User: The target is the molybdopterin synthase sulfur carrier subunit from Sphingomonadales.

Target sequence: MATKLIFLGRLEDLAGRAEDEMSPKAPLDWKGILEWLGDWYSSDLVDAVDGHRVKIAVNGALVADKSGIVVGDGDEIAFLPPVSGG

Starting nanobody, numbered sequentially along the chain: EVQLVESGGGLVQPGRSLTLSCAASGFIVEDSITGWYRQAPGKQRELVAAIDDLVMYYADSVKGRFTISRDNAKNSIYLQMNSLRPEDTALYYCAKYAKGLGGGVTEASVDYWGQGTQVTVSS

All structures and binding outcomes here are computed predictions, not laboratory measurements.

What does I33V do in the binder's CDR1?

Model: Predicted binding is weaker. I33 rests against the target's D39 and W40, while valine, one carbon shorter, reaches only W40. The extra reach seems useful, so the starting design remains the template, the best design so far.

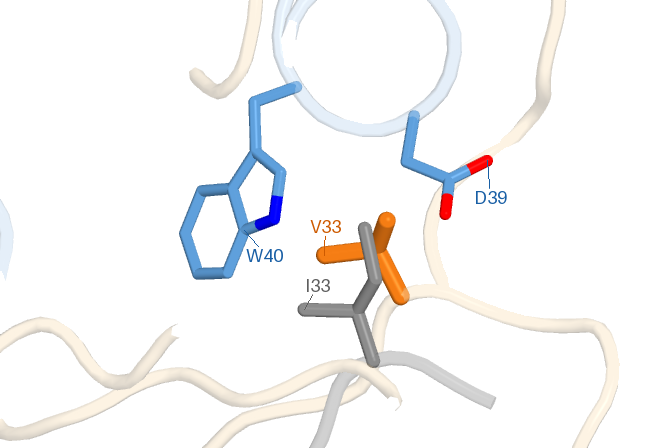
I33V beside target D39 and W40, with the old side chain gray, the new one orange and target residues blue. Each close-up shows one of several predicted models, with close polar atoms joined by dashes; the text goes by what most predictions agree on, which may be fewer bonds.

User: What about D53S + V105K?

Model: This mutant ranks higher and becomes the template. In CDR2, serine removes a negative charge near the target's E35. In CDR3, lysine keeps valine's contact with target W40 and adds a salt bridge to D20, despite lying near the positive R17. Either change could help by improving the match of charges.

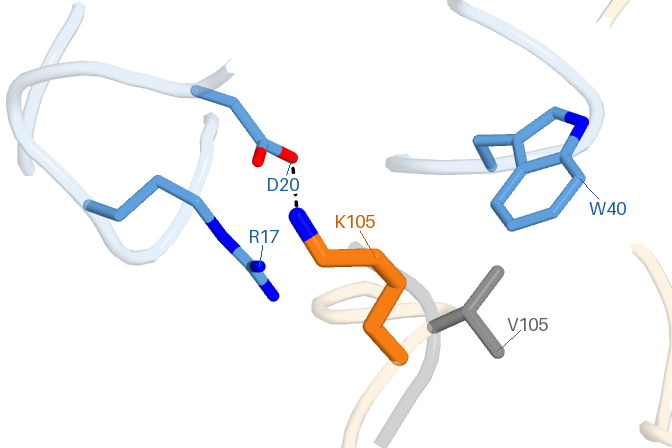
V105K with target R17, D20 and W40.

User: How does I33L + K105I fare?

Model: It brings a large predicted loss. L33 touches the target's W40 but not D39. I105 lies against W40 and forms a backbone hydrogen bond with it, but gives up the salt bridge to target D20, and neighboring CDR3 backbone bonds rearrange. The cost cannot be assigned to one change.

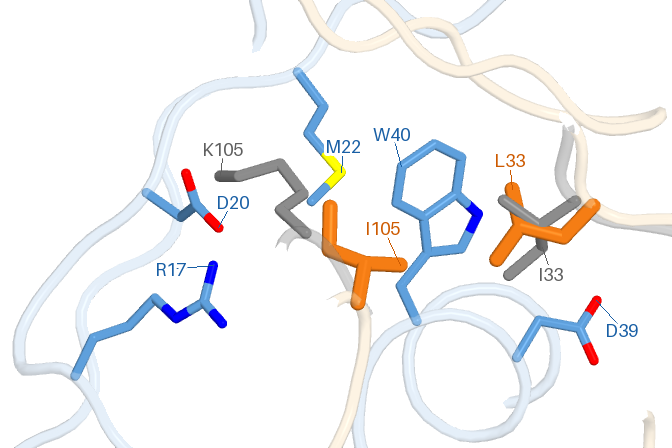
I33L + K105I among target R17, D20, M22, D39 and W40.

User: And I51P + V55P, both in CDR2?

Model: Predicted binding is far weaker. In the template, I51 contacts the target's K25, and V55 nestles among M22, S23, P24, W36 and W40. The mutant cannot be placed reliably, so its contacts are unknown. Prolines restrict the backbone and might distort a stretch that hydrogen-bonds to the target.

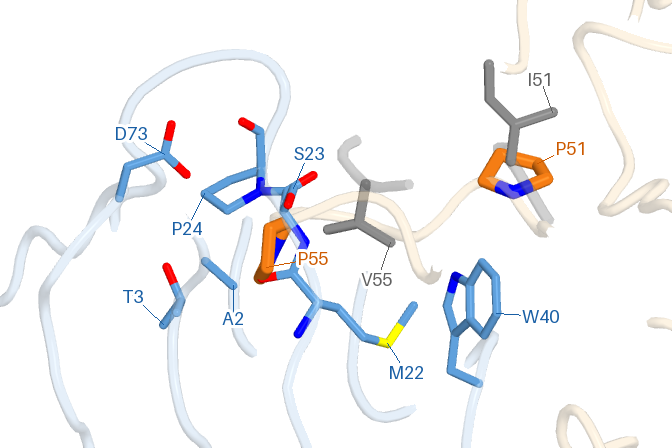
I51P + V55P laid onto the template's pose, near target M22, S23, P24 and W40.

User: What happens with I51M + V55Y?

Model: The pair is computed to be highly unfavorable, and no dependable binding mode emerges. Tyrosine may be too bulky for valine's place beside the target's tryptophans, though methionine at binder position 51 could also contribute.

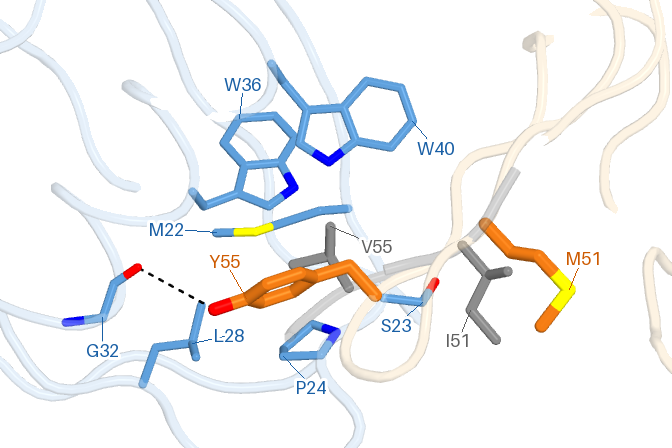
I51M + V55Y with target M22, P24, W36 and W40.

User: What is the effect of I33R?

Model: It is predicted to impair binding severely. Arginine might seem a partner for the target's D39, but there is no trustworthy pose to show such a pairing. A long, charged side chain probably substitutes poorly for isoleucine against target W40.

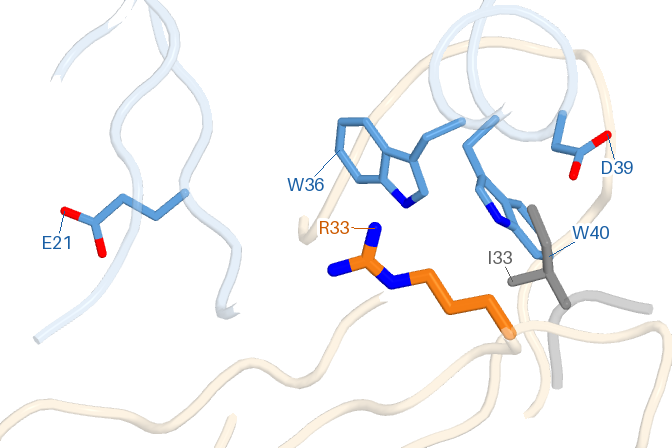
I33R near target W36, D39 and W40.

User: How about V55H?

Model: This mutant ranks far lower, and its position on the target is uncertain. Because the change comes alone, it shows that binder position 55 is sensitive in itself. The largely hydrophobic hollow around target M22, P24, W36 and W40 likely suits compact valine better than a larger, polar ring.

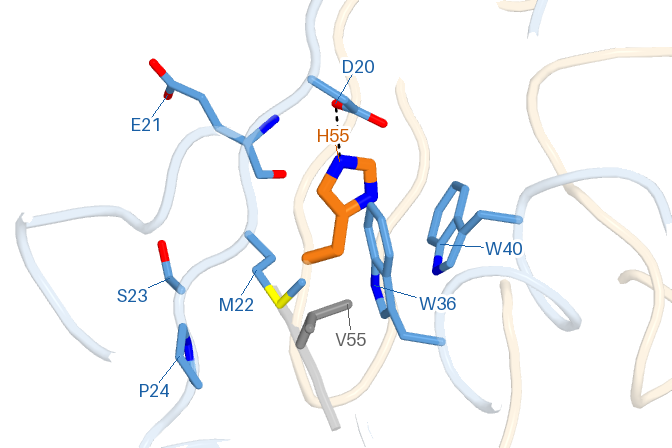
V55H among target M22, S23, P24, W36 and W40.

User: What does G104A do in CDR3?

Model: Predicted binding is about the same, and the template stays. Glycine's backbone hydrogen bond to the target's W40 disappears, as does the one between binder G102 and target Y41, while alanine only grazes target R17 and W40. Those bonds appear to be dispensable.

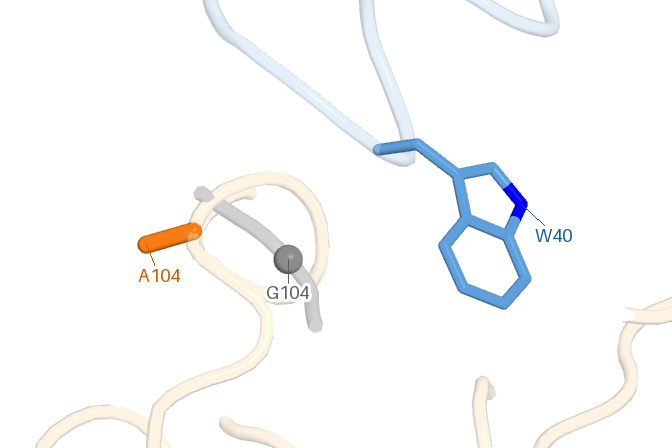
G104A beside target W40.

User: And I51L + L54N?

Model: The result is a large predicted loss, with no reliable placement of the binder. The template's L54 lies against target L28, E35 and W36, and its backbone bonds to K25. Polar asparagine may serve that surface poorly, but the altered branching at binder position 51 could matter too.

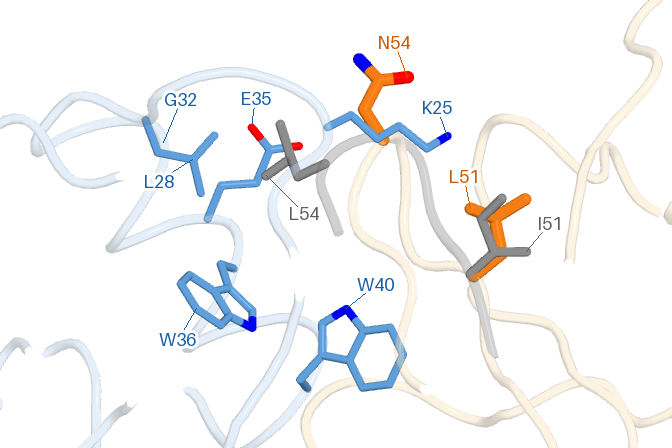
I51L + L54N laid onto the template's pose, near target K25, L28, E35 and W36.

User: Where does Y57T + L101Q rank?

Model: Far lower than the template. In CDR2, T57 trades tyrosine's contact with the target's M22 for a hydrogen bond to the E21 backbone, and binder D60 comes near the like-charged E21. Binder position 101, in CDR3, is peripheral before and after. Losing the M22 contact is a plausible cost, despite new contacts elsewhere, but neither change is isolated.

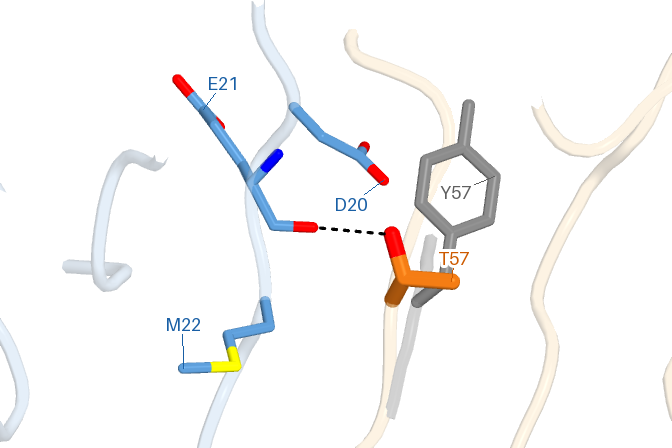
Y57T with target D20, E21 and M22.

User: What about Y57K?

Model: Predicted binding is stronger, and this mutant is the new template. K57 keeps the contact with target M22 and forms a salt bridge to D20, although R17 is close. Binder K105 in turn loses both its bridge to D20 and its proximity to R17. Lysine seems to suit position 57 because its hydrocarbon stem can cover methionine while its charged tip reaches the acid.

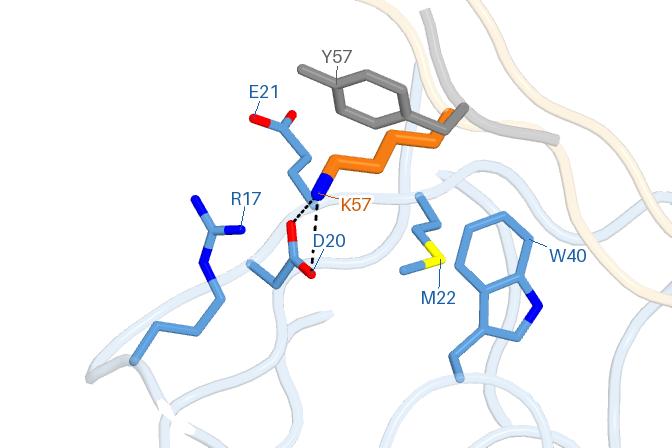
Y57K among target R17, D20, E21, M22 and W40.

User: How does K57Y + K105N compare?

Model: It is computed to be strongly unfavorable. The restored tyrosine touches target M22 and W40 but cannot form a salt bridge. N105 hydrogen-bonds to target D20, giving up lysine's packing and backbone bond with W40. Having neither lysine available to pair with D20 may explain part of the drop.

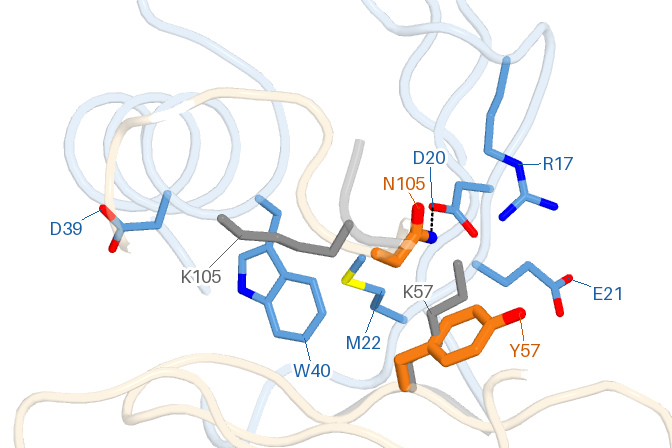
K57Y + K105N with target R17, D20, M22 and W40.

User: What does L54Y do?

Model: Predicted binding is much weaker. The backbone hydrogen bond to the target's K25 survives, but tyrosine loses leucine's contacts with E35 and W36. This suggests that side-chain fit matters here, and that a larger ring cannot settle where leucine does.

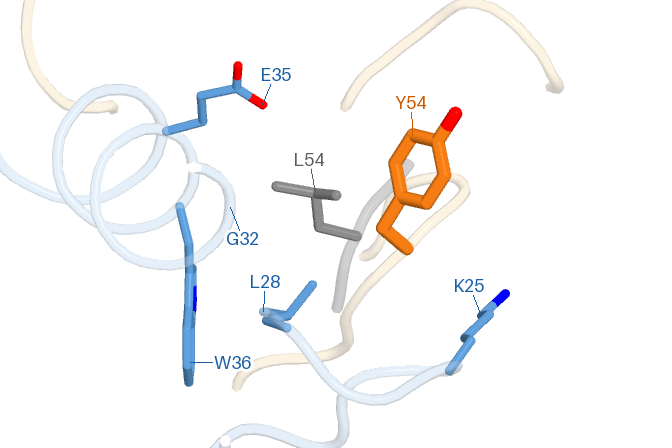
L54Y near target K25, L28, E35 and W36.

User: And D52N + V55A?

Model: That pair gives a predicted loss. In CDR2, N52 replaces a charge repulsion with a hydrogen bond to target D39 and touches W36, but no longer engages W40. A55 keeps target M22 and W36 while losing S23, P24 and W40. The reduced contact, especially with W40, may outweigh the charge relief.

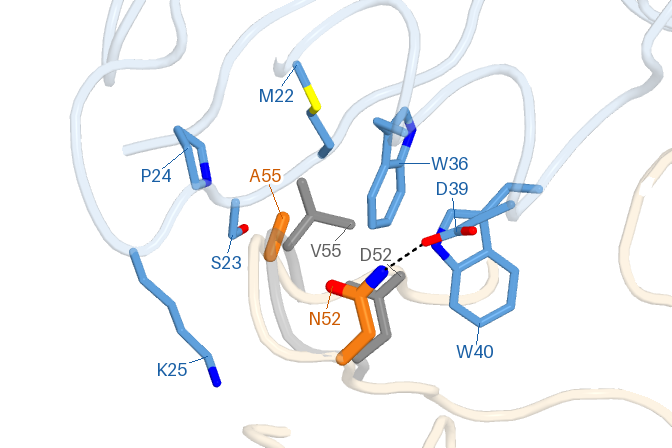
D52N + V55A among target M22, P24, W36, D39 and W40.

User: How does L54G + L101Y turn out?

Model: It ranks far lower, without a credible bound arrangement. Glycine removes the side chain that meets target E35 and W36 and loosens the backbone. Since the template's L101 only brushes target Y41, L54G is the likelier cause, though the new tyrosine cannot be excluded.

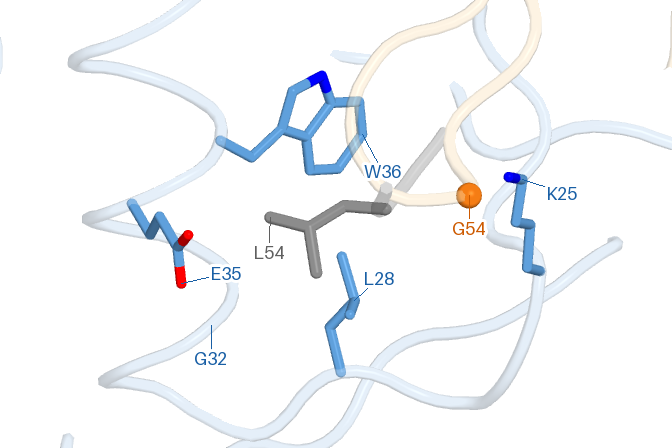
L54G laid onto the template's pose, near target K25, E35 and W36.

User: What happens with D52S + G104P?

Model: The pair is predicted to improve binding, and both changes enter the template. S52 preserves the hydrogen bonds to target K25 and W40 and still sits against W40, while removing a negative charge near D39. P104 settles against target A15 and G16, where glycine made little contact, and binder K105 gains a hydrogen bond to the backbone of target D39. Charge relief, added packing and a stiffer CDR3 could each contribute.

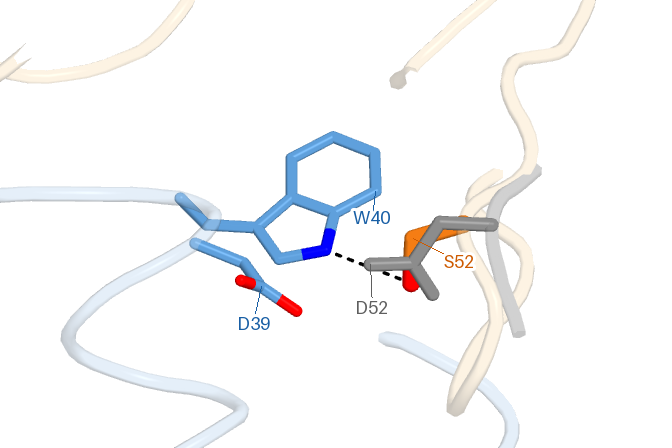
D52S beside target D39 and W40.

User: What about L54H + G103Y?

Model: Predicted binding is weaker. H54 keeps the backbone bond to target K25, touches L28 and hydrogen-bonds to E35, but loses W36. In CDR3, Y103 gains contact with target Y41 and S42, while P104 loses target A15. The new contacts apparently do not compensate, and W36 may be the more valuable partner.

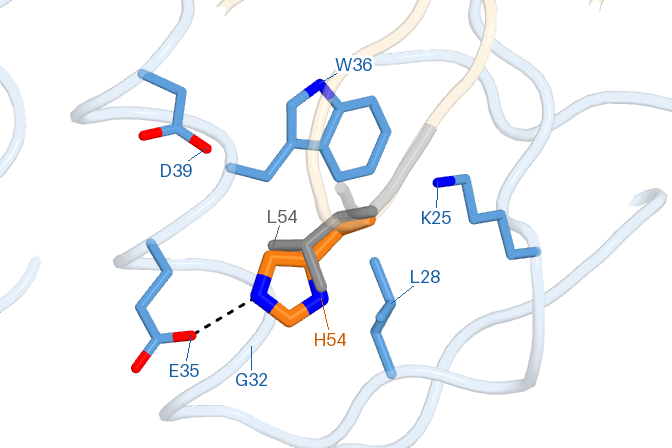
L54H with target K25, L28, E35 and W36.

User: How does G102T fare?

Model: Its rank is essentially unchanged, so the template is kept. Threonine leans on the target's S42, which glycine only skimmed, while binder P104 loses contact with target A15. These small effects may cancel.

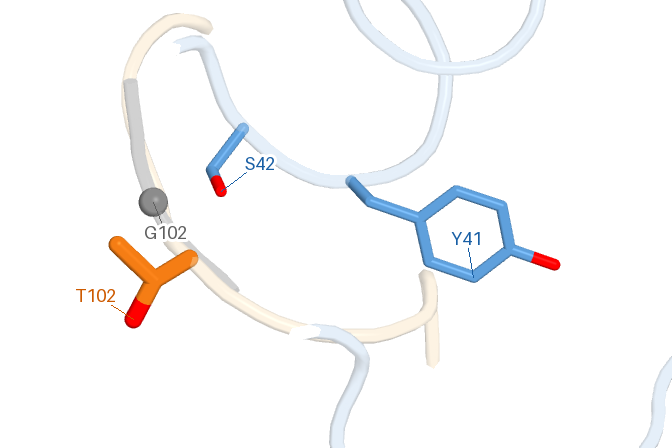
G102T near target Y41 and S42.

User: And I33M?

Model: It is computed to be unfavorable. Methionine meets target D39 and W40 just as isoleucine does, so the contacts do not explain the difference. Its greater flexibility is one possible cost.

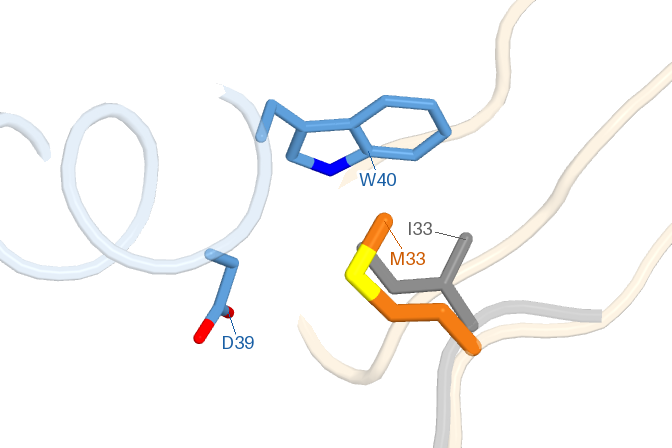
I33M beside target D39 and W40.

User: Which design ranks highest overall?

Model: The template carrying D52S + D53S + Y57K + G104P + V105K. Its predicted binding is far stronger than that of the starting nanobody, and its interface is modelled with confidence.

Final sequence: EVQLVESGGGLVQPGRSLTLSCAASGFIVEDSITGWYRQAPGKQRELVAAISSLVMKYADSVKGRFTISRDNAKNSIYLQMNSLRPEDTALYYCAKYAKGLGGPKTEASVDYWGQGTQVTVSS

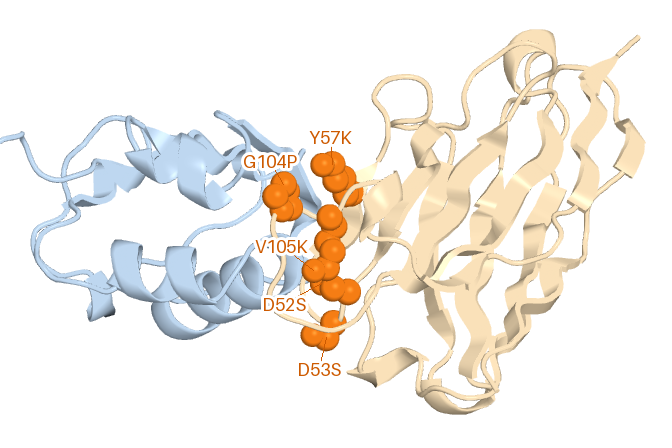
The final complex, with the target pale blue, the binder pale orange and side chains that differ from the start as orange spheres.

User: What does this target want from a binder?

Model: The predictions favor a CDR2 that pairs its backbone with the target's S23 and K25, through binder M56 and L54, together with closely fitted aliphatic side chains around the target's W36 and W40. That means isoleucine at binder position 33, leucine at 54 and valine at 55, since every mutant altering them ranks lower. I51 is also worth keeping, although it is never changed alone.

Around this core, the predictions favor accommodating the target's acids. Lysine at binder position 57 reaches target D20 while covering M22, and is the only gain traced to a single change. Support for the rest comes from paired changes: small, neutral serines at 52 and 53 near target D39 and E35, proline at 104 against target A15 and G16, and lysine at 105 alongside target W40. CDR3 tolerates some variation at 102 and 104.

The predictions argue against aromatic, polar or undersized replacements in the aliphatic core, prolines within CDR2, acidic side chains facing target E35 and D39, and leaving target D20 without a positive partner.